# Mutating a nanobody against an XRE family transcriptional regulator

The starting design is a 120-residue nanobody: DVQLVESGGGLVQAGGSLRLSCAASGFTGDFLFEYWGRQAPGKGREWVSDIDTRAGITYYASSVKGRFTISRDNAKNTLYLQMNNLKPEDTALYYCVKFGFSGGTLRKVWGQGTQVTVSS

Its target is an XRE family transcriptional regulator from Pseudomonadota: MNLPPDQPPPAKLKLTPEERRARQADRLTTIRLRMAIGHELNARSITTPAAIGEALGMPAAEATSLLTRRQWREGDVARLKAAAARLGLQVPPMAGVEVHLRPD

In silico complex, binder last:
């Protein structure tokens, strides 16, 4: 696979600043959505894996994995938005959020 | 039985600083999110700051951005909120919440809170 002209050979670990920013924004969005969904499920006393799956419209294991997953995955934002919509939630992606990453 | 005890509140002049602590006892499970909320007299509950302990990422409400810092000491199972440049509108009962899956079920635990009063 050839890179576009005038670009250095890519290391798998090197993203452009724009790509890093976009992935960080998606990660923040998934975290905010997971928190909002978790709070709503708790407020409705929907706490077992089976009940959570029913509420989110997906199998229990899939729902639990989606809510607890640490690794970023393509499509998670869309799935979380759909789950939030089923619960009637309106969750602004970046409202009131400031990322504070540890120096390490 | 899980208990959360907040401390570090008090009366402080505008521009001052306080550090709140939230110590958890009787629980050794994993929490998904830990956060600080606050409630001013006669108002609803407001989210202030949270930390995703799995990712080490912190979040702040716009009203406290740049003034408050959330952190966690995992060894002590204690959540902190460093509050600098306090303003009268920060006057509220501050409480911590621990929220996540324990024993396969979703649980939410919170304490009675600690009062912060900021005088002008």

Structures and binding changes alike come from computed predictions for each variant, not from measurements. Numbering is sequential along each chain, with no antibody scheme.

The binder sits along a target helix. Its CDR1 residue Phe33 covers target Ile31, Arg34 and Met35, while Tyr59 in CDR2 meets target Leu28, Ile31 and Val97. In CDR3, Phe99 lies over target Gly38, His39 and Asn42. Binder Leu106 rests against target Gly38, Leu41 and Thr47, and shares a backbone hydrogen bond with Thr47.

## G104L + L106R

The predicted interaction of the G104L + L106R mutant loses strength against the starting design. The mutant cannot be placed reliably, so its contacts are unknown. A charged arginine may suit target Leu41 poorly, or the leucine replacing binder Gly104 may crowd target Thr47 and Pro49.

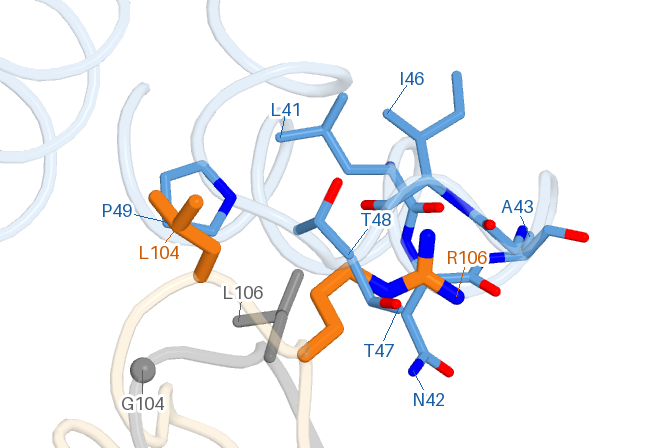
G104L + L106R laid onto the earlier pose near target Leu41, Thr47 and Pro49, with old side chains gray, new ones orange and target residues blue. Each close-up shows one of several predicted models, with close polar atoms joined by dashes; only those that persist from model to model count as bonds in the text.

## Y59L + L106Y

The binder bearing Y59L + L106Y is predicted to underperform the best design so far. No dependable arrangement emerges. The binder gives up a ring beside target Leu28 and Ile31 and adds one where leucine fitted against target Gly38 and Leu41; either could spoil the fit.

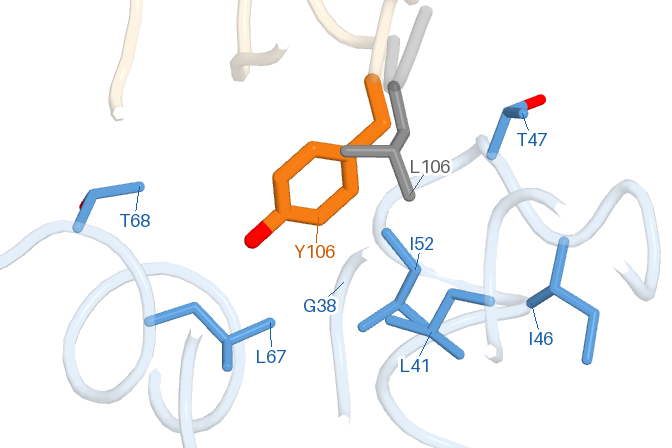
L106Y with target Gly38, Leu41 and Thr47.

## Y59E + L106Y

With Y59E + L106Y, the binder is expected to stick less well than the best design so far. Its placement is again uncertain. Glutamate would bring charge to the nonpolar target residues Leu28, Ile31 and Val97, although L106Y, shared with the previous mutant, is also suspect.

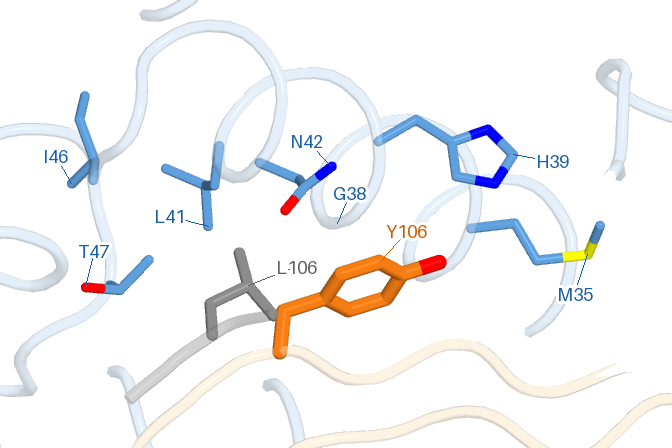
L106Y with target Gly38, Leu41, Asn42 and Thr47.

## F99L + L106I

For predicted binding, F99L + L106I is detrimental relative to the best design so far. Both positions, originally beside target Gly38, stay hydrophobic but change shape. Without a trustworthy complex, contacts cannot explain the loss.

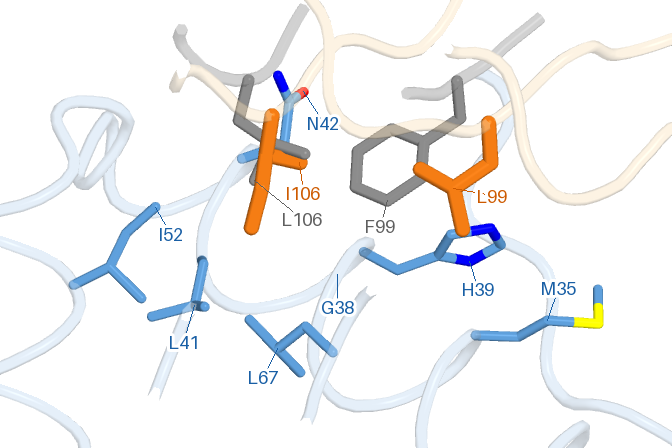
F99L + L106I with target Gly38, His39, Leu41 and Asn42.

## L32V + K108Q

Benchmarked against the best design so far, L32V + K108Q ranks about equally for predicted binding. Binder Val32 keeps leucine's contact with target Thr68 and adds Arg70. Where binder Lys108 leaned on target Asn42, glutamine hydrogen-bonds to the backbone of Met35 and His39. The binder moves, with gains and losses that may cancel, and neither mutation is kept.

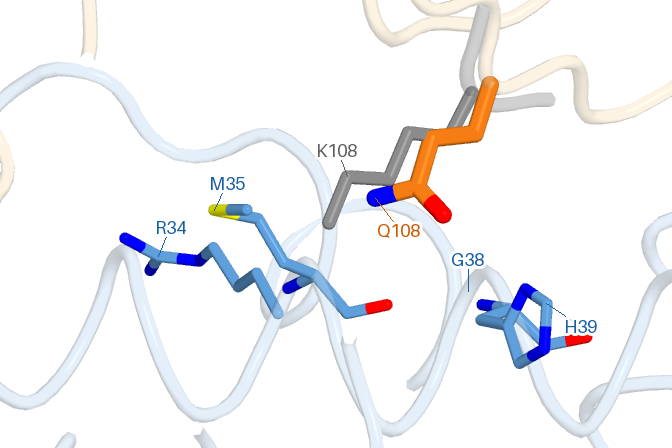
K108Q with target Met35 and His39, the old binder laid onto the new pose.

## T58V + F99L + G104F

The modelled interaction of T58V + F99L + G104F is weaker than that of the best design so far. Binder Thr58 only grazed target Glu98 to His100, as Gly104 did target Thr47 and Pro49. Replacing glycine with a bulky ring might distort CDR3, but there is no reliable structure to confirm this.

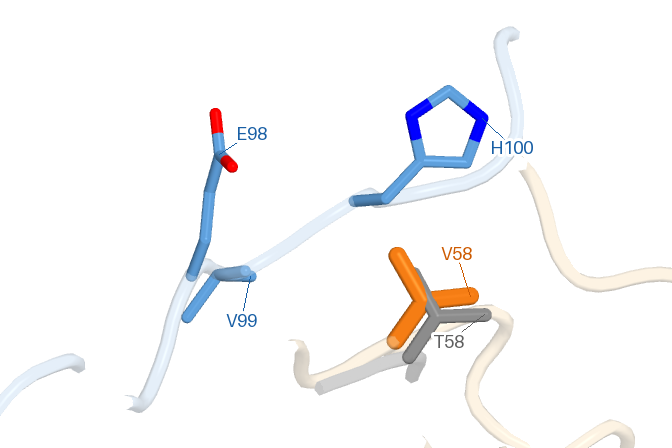
T58V laid onto the earlier pose beside target Glu98, Val99 and His100.

## A55S + F99L

The binder bearing A55S + F99L is predicted to outperform the best design so far, and both mutations carry forward. Binder Ala55 skimmed target Arg27, whereas serine settles against Ile31. The smaller Leu99 keeps target Gly38 and Asn42 but releases His39, which hydrogen-bonds to binder Asp50 as the nanobody repositions.

Leucine may make room for that bond. However, F99L also appears in two losing mutants, so the credit belongs to the pair.

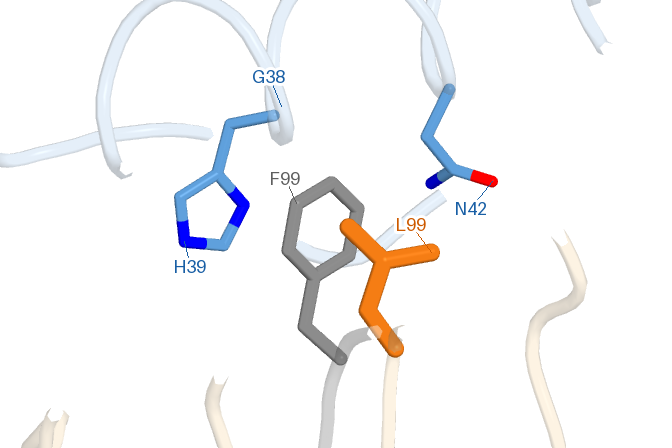
F99L with target Gly38, His39 and Asn42.

## F33K + K108R

With F33K + K108R, the binder is expected to stick far worse than the best design so far. It finds no convincing position. Binder Phe33 covered target Met35 and Gly38, a nonpolar surface that probably disfavors lysine. The other mutation, beside target Asn42, preserves charge.

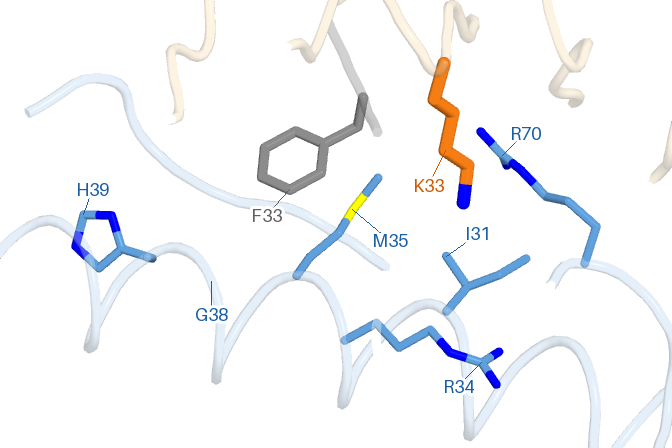
F33K with target Arg34, Met35 and Gly38.

## I51L + L106I

For computed binding, I51L + L106I is detrimental compared with the best design so far. Binder Ile106 retains target Leu41, Asn42 and the backbone bond to Thr47, and adds Ile52. Binder position 51 loses its faint contact with target Met35.

The cost may lie in the accompanying movement: binder Asp50 and Arg54 lose their hydrogen bonds to target His39 and Thr68, although binder Tyr35 gains one to His39.

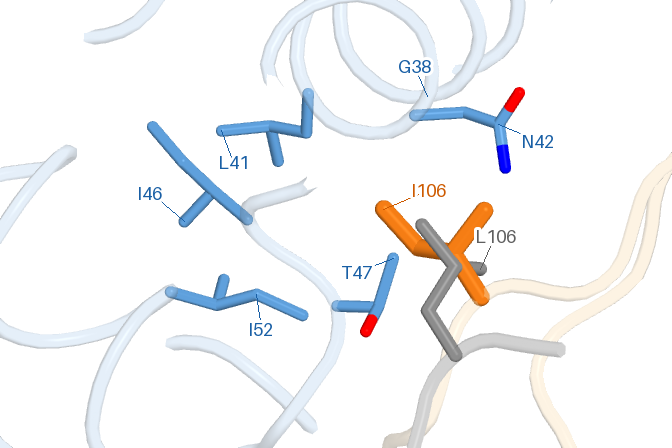
L106I with target Leu41, Asn42, Thr47 and Ile52.

## F33Q + I57Q + L106E

Against the best design so far, F33Q + I57Q + L106E ranks far lower for predicted binding. No credible complex forms. Three hydrophobic side chains that covered target Met35, Ile31 and Leu41 turn polar or charged together, which probably removes much of the benefit of burying that surface.

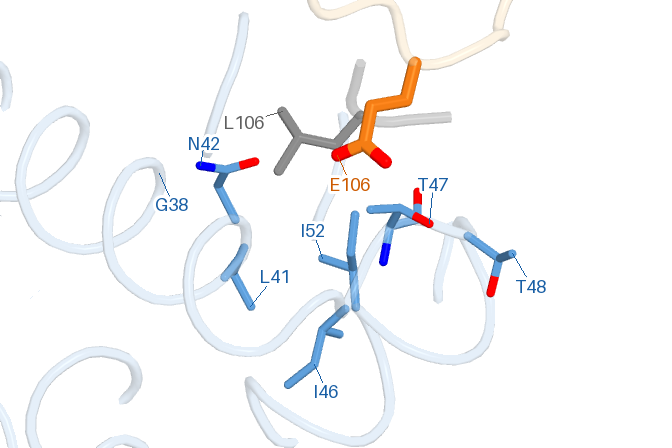
L106E laid onto the earlier pose near target Leu41, Asn42 and Thr47.

## R54I + I57P + T105S

The predicted interaction of R54I + I57P + T105S loses strength against the best design so far. Replacing binder Arg54 removes a positive charge near target Arg34, but also a hydrogen bond to the Thr68 backbone. Binder Pro57 still meets target Leu28 and Ile31, while Ser105 loosens threonine's contact with target Thr47. The displaced binder also loses its Asp50 bond to target His39, so lost bonds may outweigh the eased repulsion.

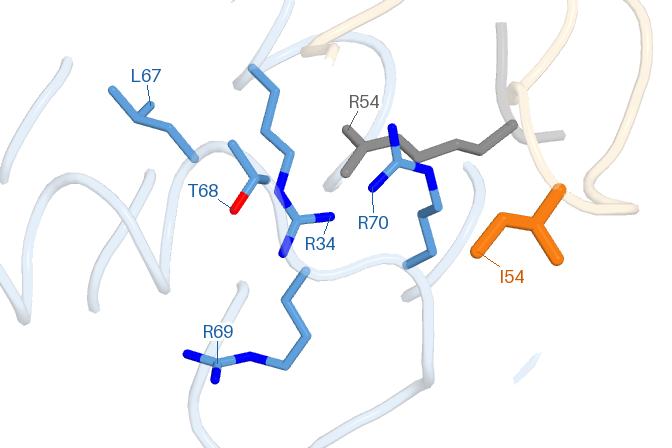
R54I with target Arg34, Thr68 and Arg70.

## D30E + F33M

The binder bearing D30E + F33M is predicted to perform much like the best design so far, and is not kept. Binder Glu30 loses aspartate's salt bridge to target Arg70, while Met33 keeps target Met35 but not Gly38. As the complex rearranges, binder Asp50 trades its bond to target His39 for a salt bridge with Arg32, which may compensate.

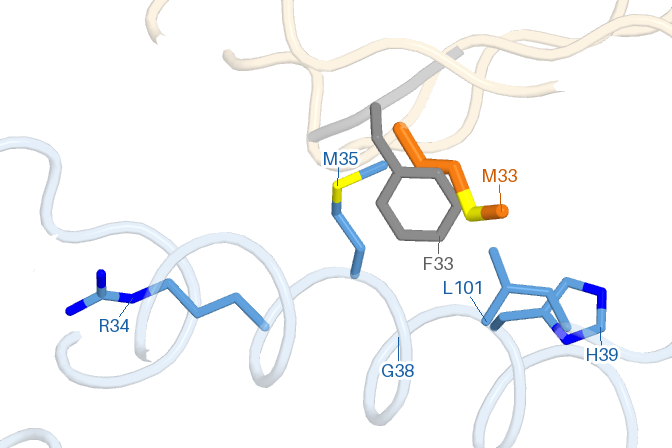
F33M with target Met35, Gly38 and His39.

## I51W + L106S

With I51W + L106S, the binder is expected to stick much less well than the best design so far. Its position is unresolved. Serine is probably too small and polar to replace leucine against target Leu41. Binder Ile51 hardly reached the target, so tryptophan there may instead disturb the nanobody itself.

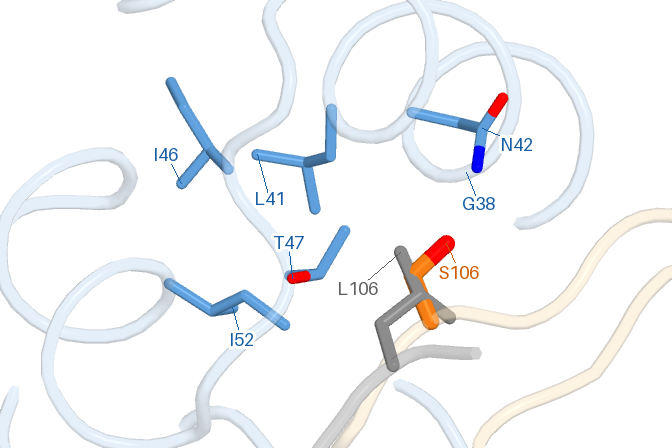
L106S with target Leu41, Asn42 and Thr47.

## F31Y + I57V + S102R

For predicted binding, F31Y + I57V + S102R is beneficial, and this mutant becomes the best design so far. Binder Val57 keeps isoleucine's contacts with target Leu28 and Ile31 and adds Val99 and Leu101. Binder positions 31 and 102 make no consistent contact before or after. The wider hydrophobic cluster may help, but the valine is not tested alone.

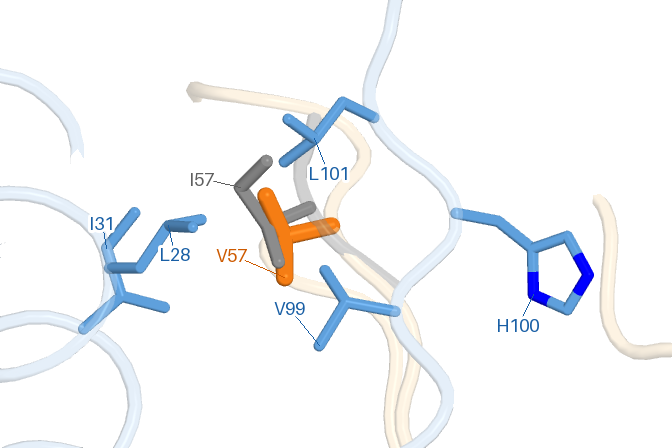
I57V with target Leu28, Ile31, Val99 and Leu101.

## E34D + K108R

Benchmarked against the best design so far, E34D + K108R ranks higher for predicted binding, and both mutations are kept. Binder Lys108 simply rested on target Asn42; arginine, with more hydrogen-bond donors, also bonds to its side chain and backbone. Binder position 34 stays off the interface but could act indirectly. The result suggests that F33K drove the earlier loss with F33K + K108R.

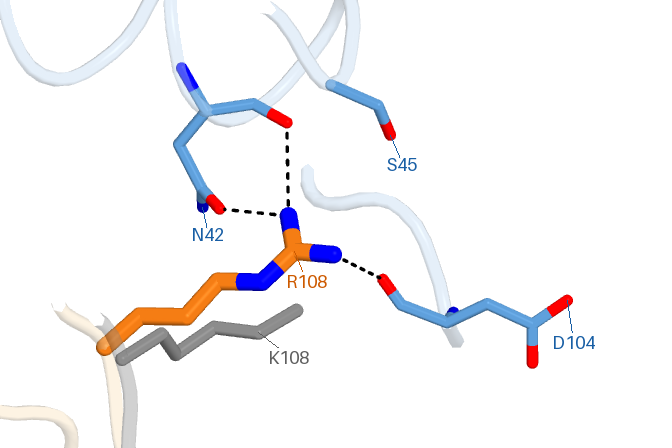
K108R with target Asn42, Ser45 and Asp104.

## G100F + R107K

The modelled interaction of G100F + R107K gains strength over the best design so far, and the pair carries forward. Neither position steadily touches the target before or after, so direct contacts do not explain the gain. Elsewhere, binder Asp30, Leu32 and Phe101 newly meet target Thr68, Leu67 and Thr64, respectively, perhaps through a subtle reshaping of the loops.

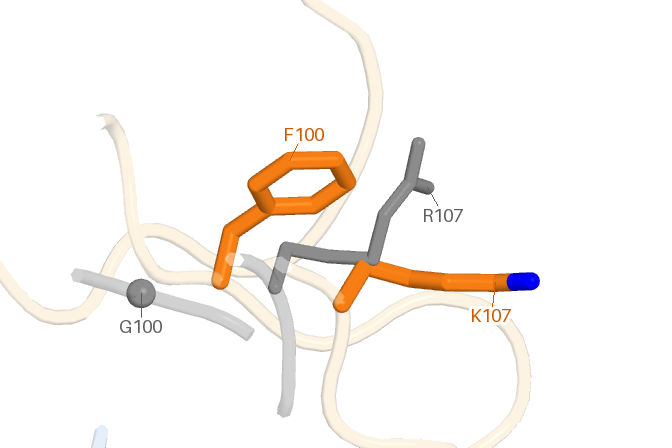
G100F + R107K, with no target residue near enough to draw.

## I51T + L106H

The binder bearing I51T + L106H is predicted to fall far below the best design so far. It cannot be positioned with confidence. Histidine's polar ring probably matches target Leu41 poorly, and threonine may weaken internal packing at binder position 51, which only brushed target Met35.

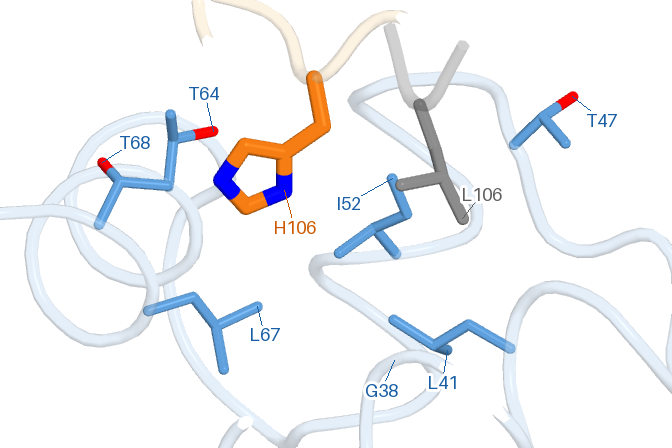
L106H laid onto the earlier pose near target Leu41, Thr47 and Ile52.

## The resulting design

The best design overall is: DVQLVESGGGLVQAGGSLRLSCAASGFTGDYLFDYWGRQAPGKGREWVSDIDTRSGVTYYASSVKGRFTISRDNAKNTLYLQMNNLKPEDTALYYCVKLFFRGGTLKRVWGQGTQVTVSS

It carries F31Y + E34D + A55S + I57V + F99L + G100F + S102R + R107K + K108R. Its predicted binding is far better than that of the starting design, and its interface is modelled with confidence.

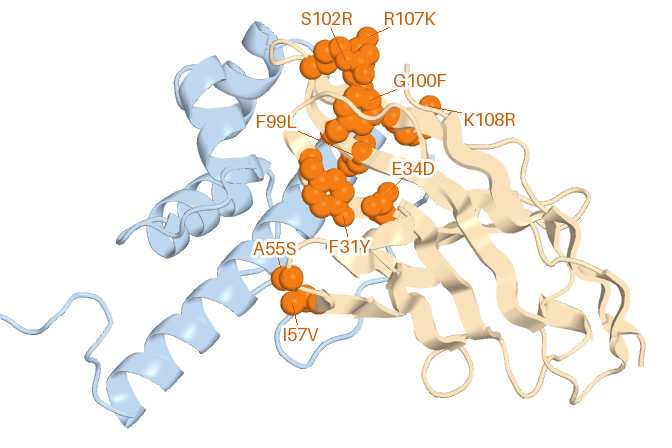
The whole final complex, with the target pale blue, the binder pale orange and side chains that differ from the start as orange spheres.

## What this target wants from a binder

The predictions favor hydrophobic cover along the target helix from Leu28 to Asn42. Binder Val57 covers target Leu28 and Ile31, binder Phe33 and Tyr59 meet target Met35, and binder Leu99 and Leu106 span target Gly38, Leu41 and Asn42. The ring of binder Phe101 covers a second patch, formed by target Ile52, Thr64, Leu67 and Thr68.

They also favor well-placed hydrogen bonds: binder Asp50 to target His39, binder Tyr59 to target Arg32, binder Arg54 to the target Thr68 backbone, and the backbone link between binder Leu106 and target Thr47. Arginine appears to suit binder position 108, although its bonds to target Asn42 give way to simple contact in the final model. Positions off the interface can matter too, as G100F + R107K shows.

The predictions argue for keeping leucine at binder position 106. Every mutant replacing it fares worse, even with isoleucine, and those with glutamate, serine or histidine fare far worse. At binder position 33, methionine appears tolerable, while lysine and glutamine look best avoided. Since every mutation comes with others, these preferences are inferences from combinations.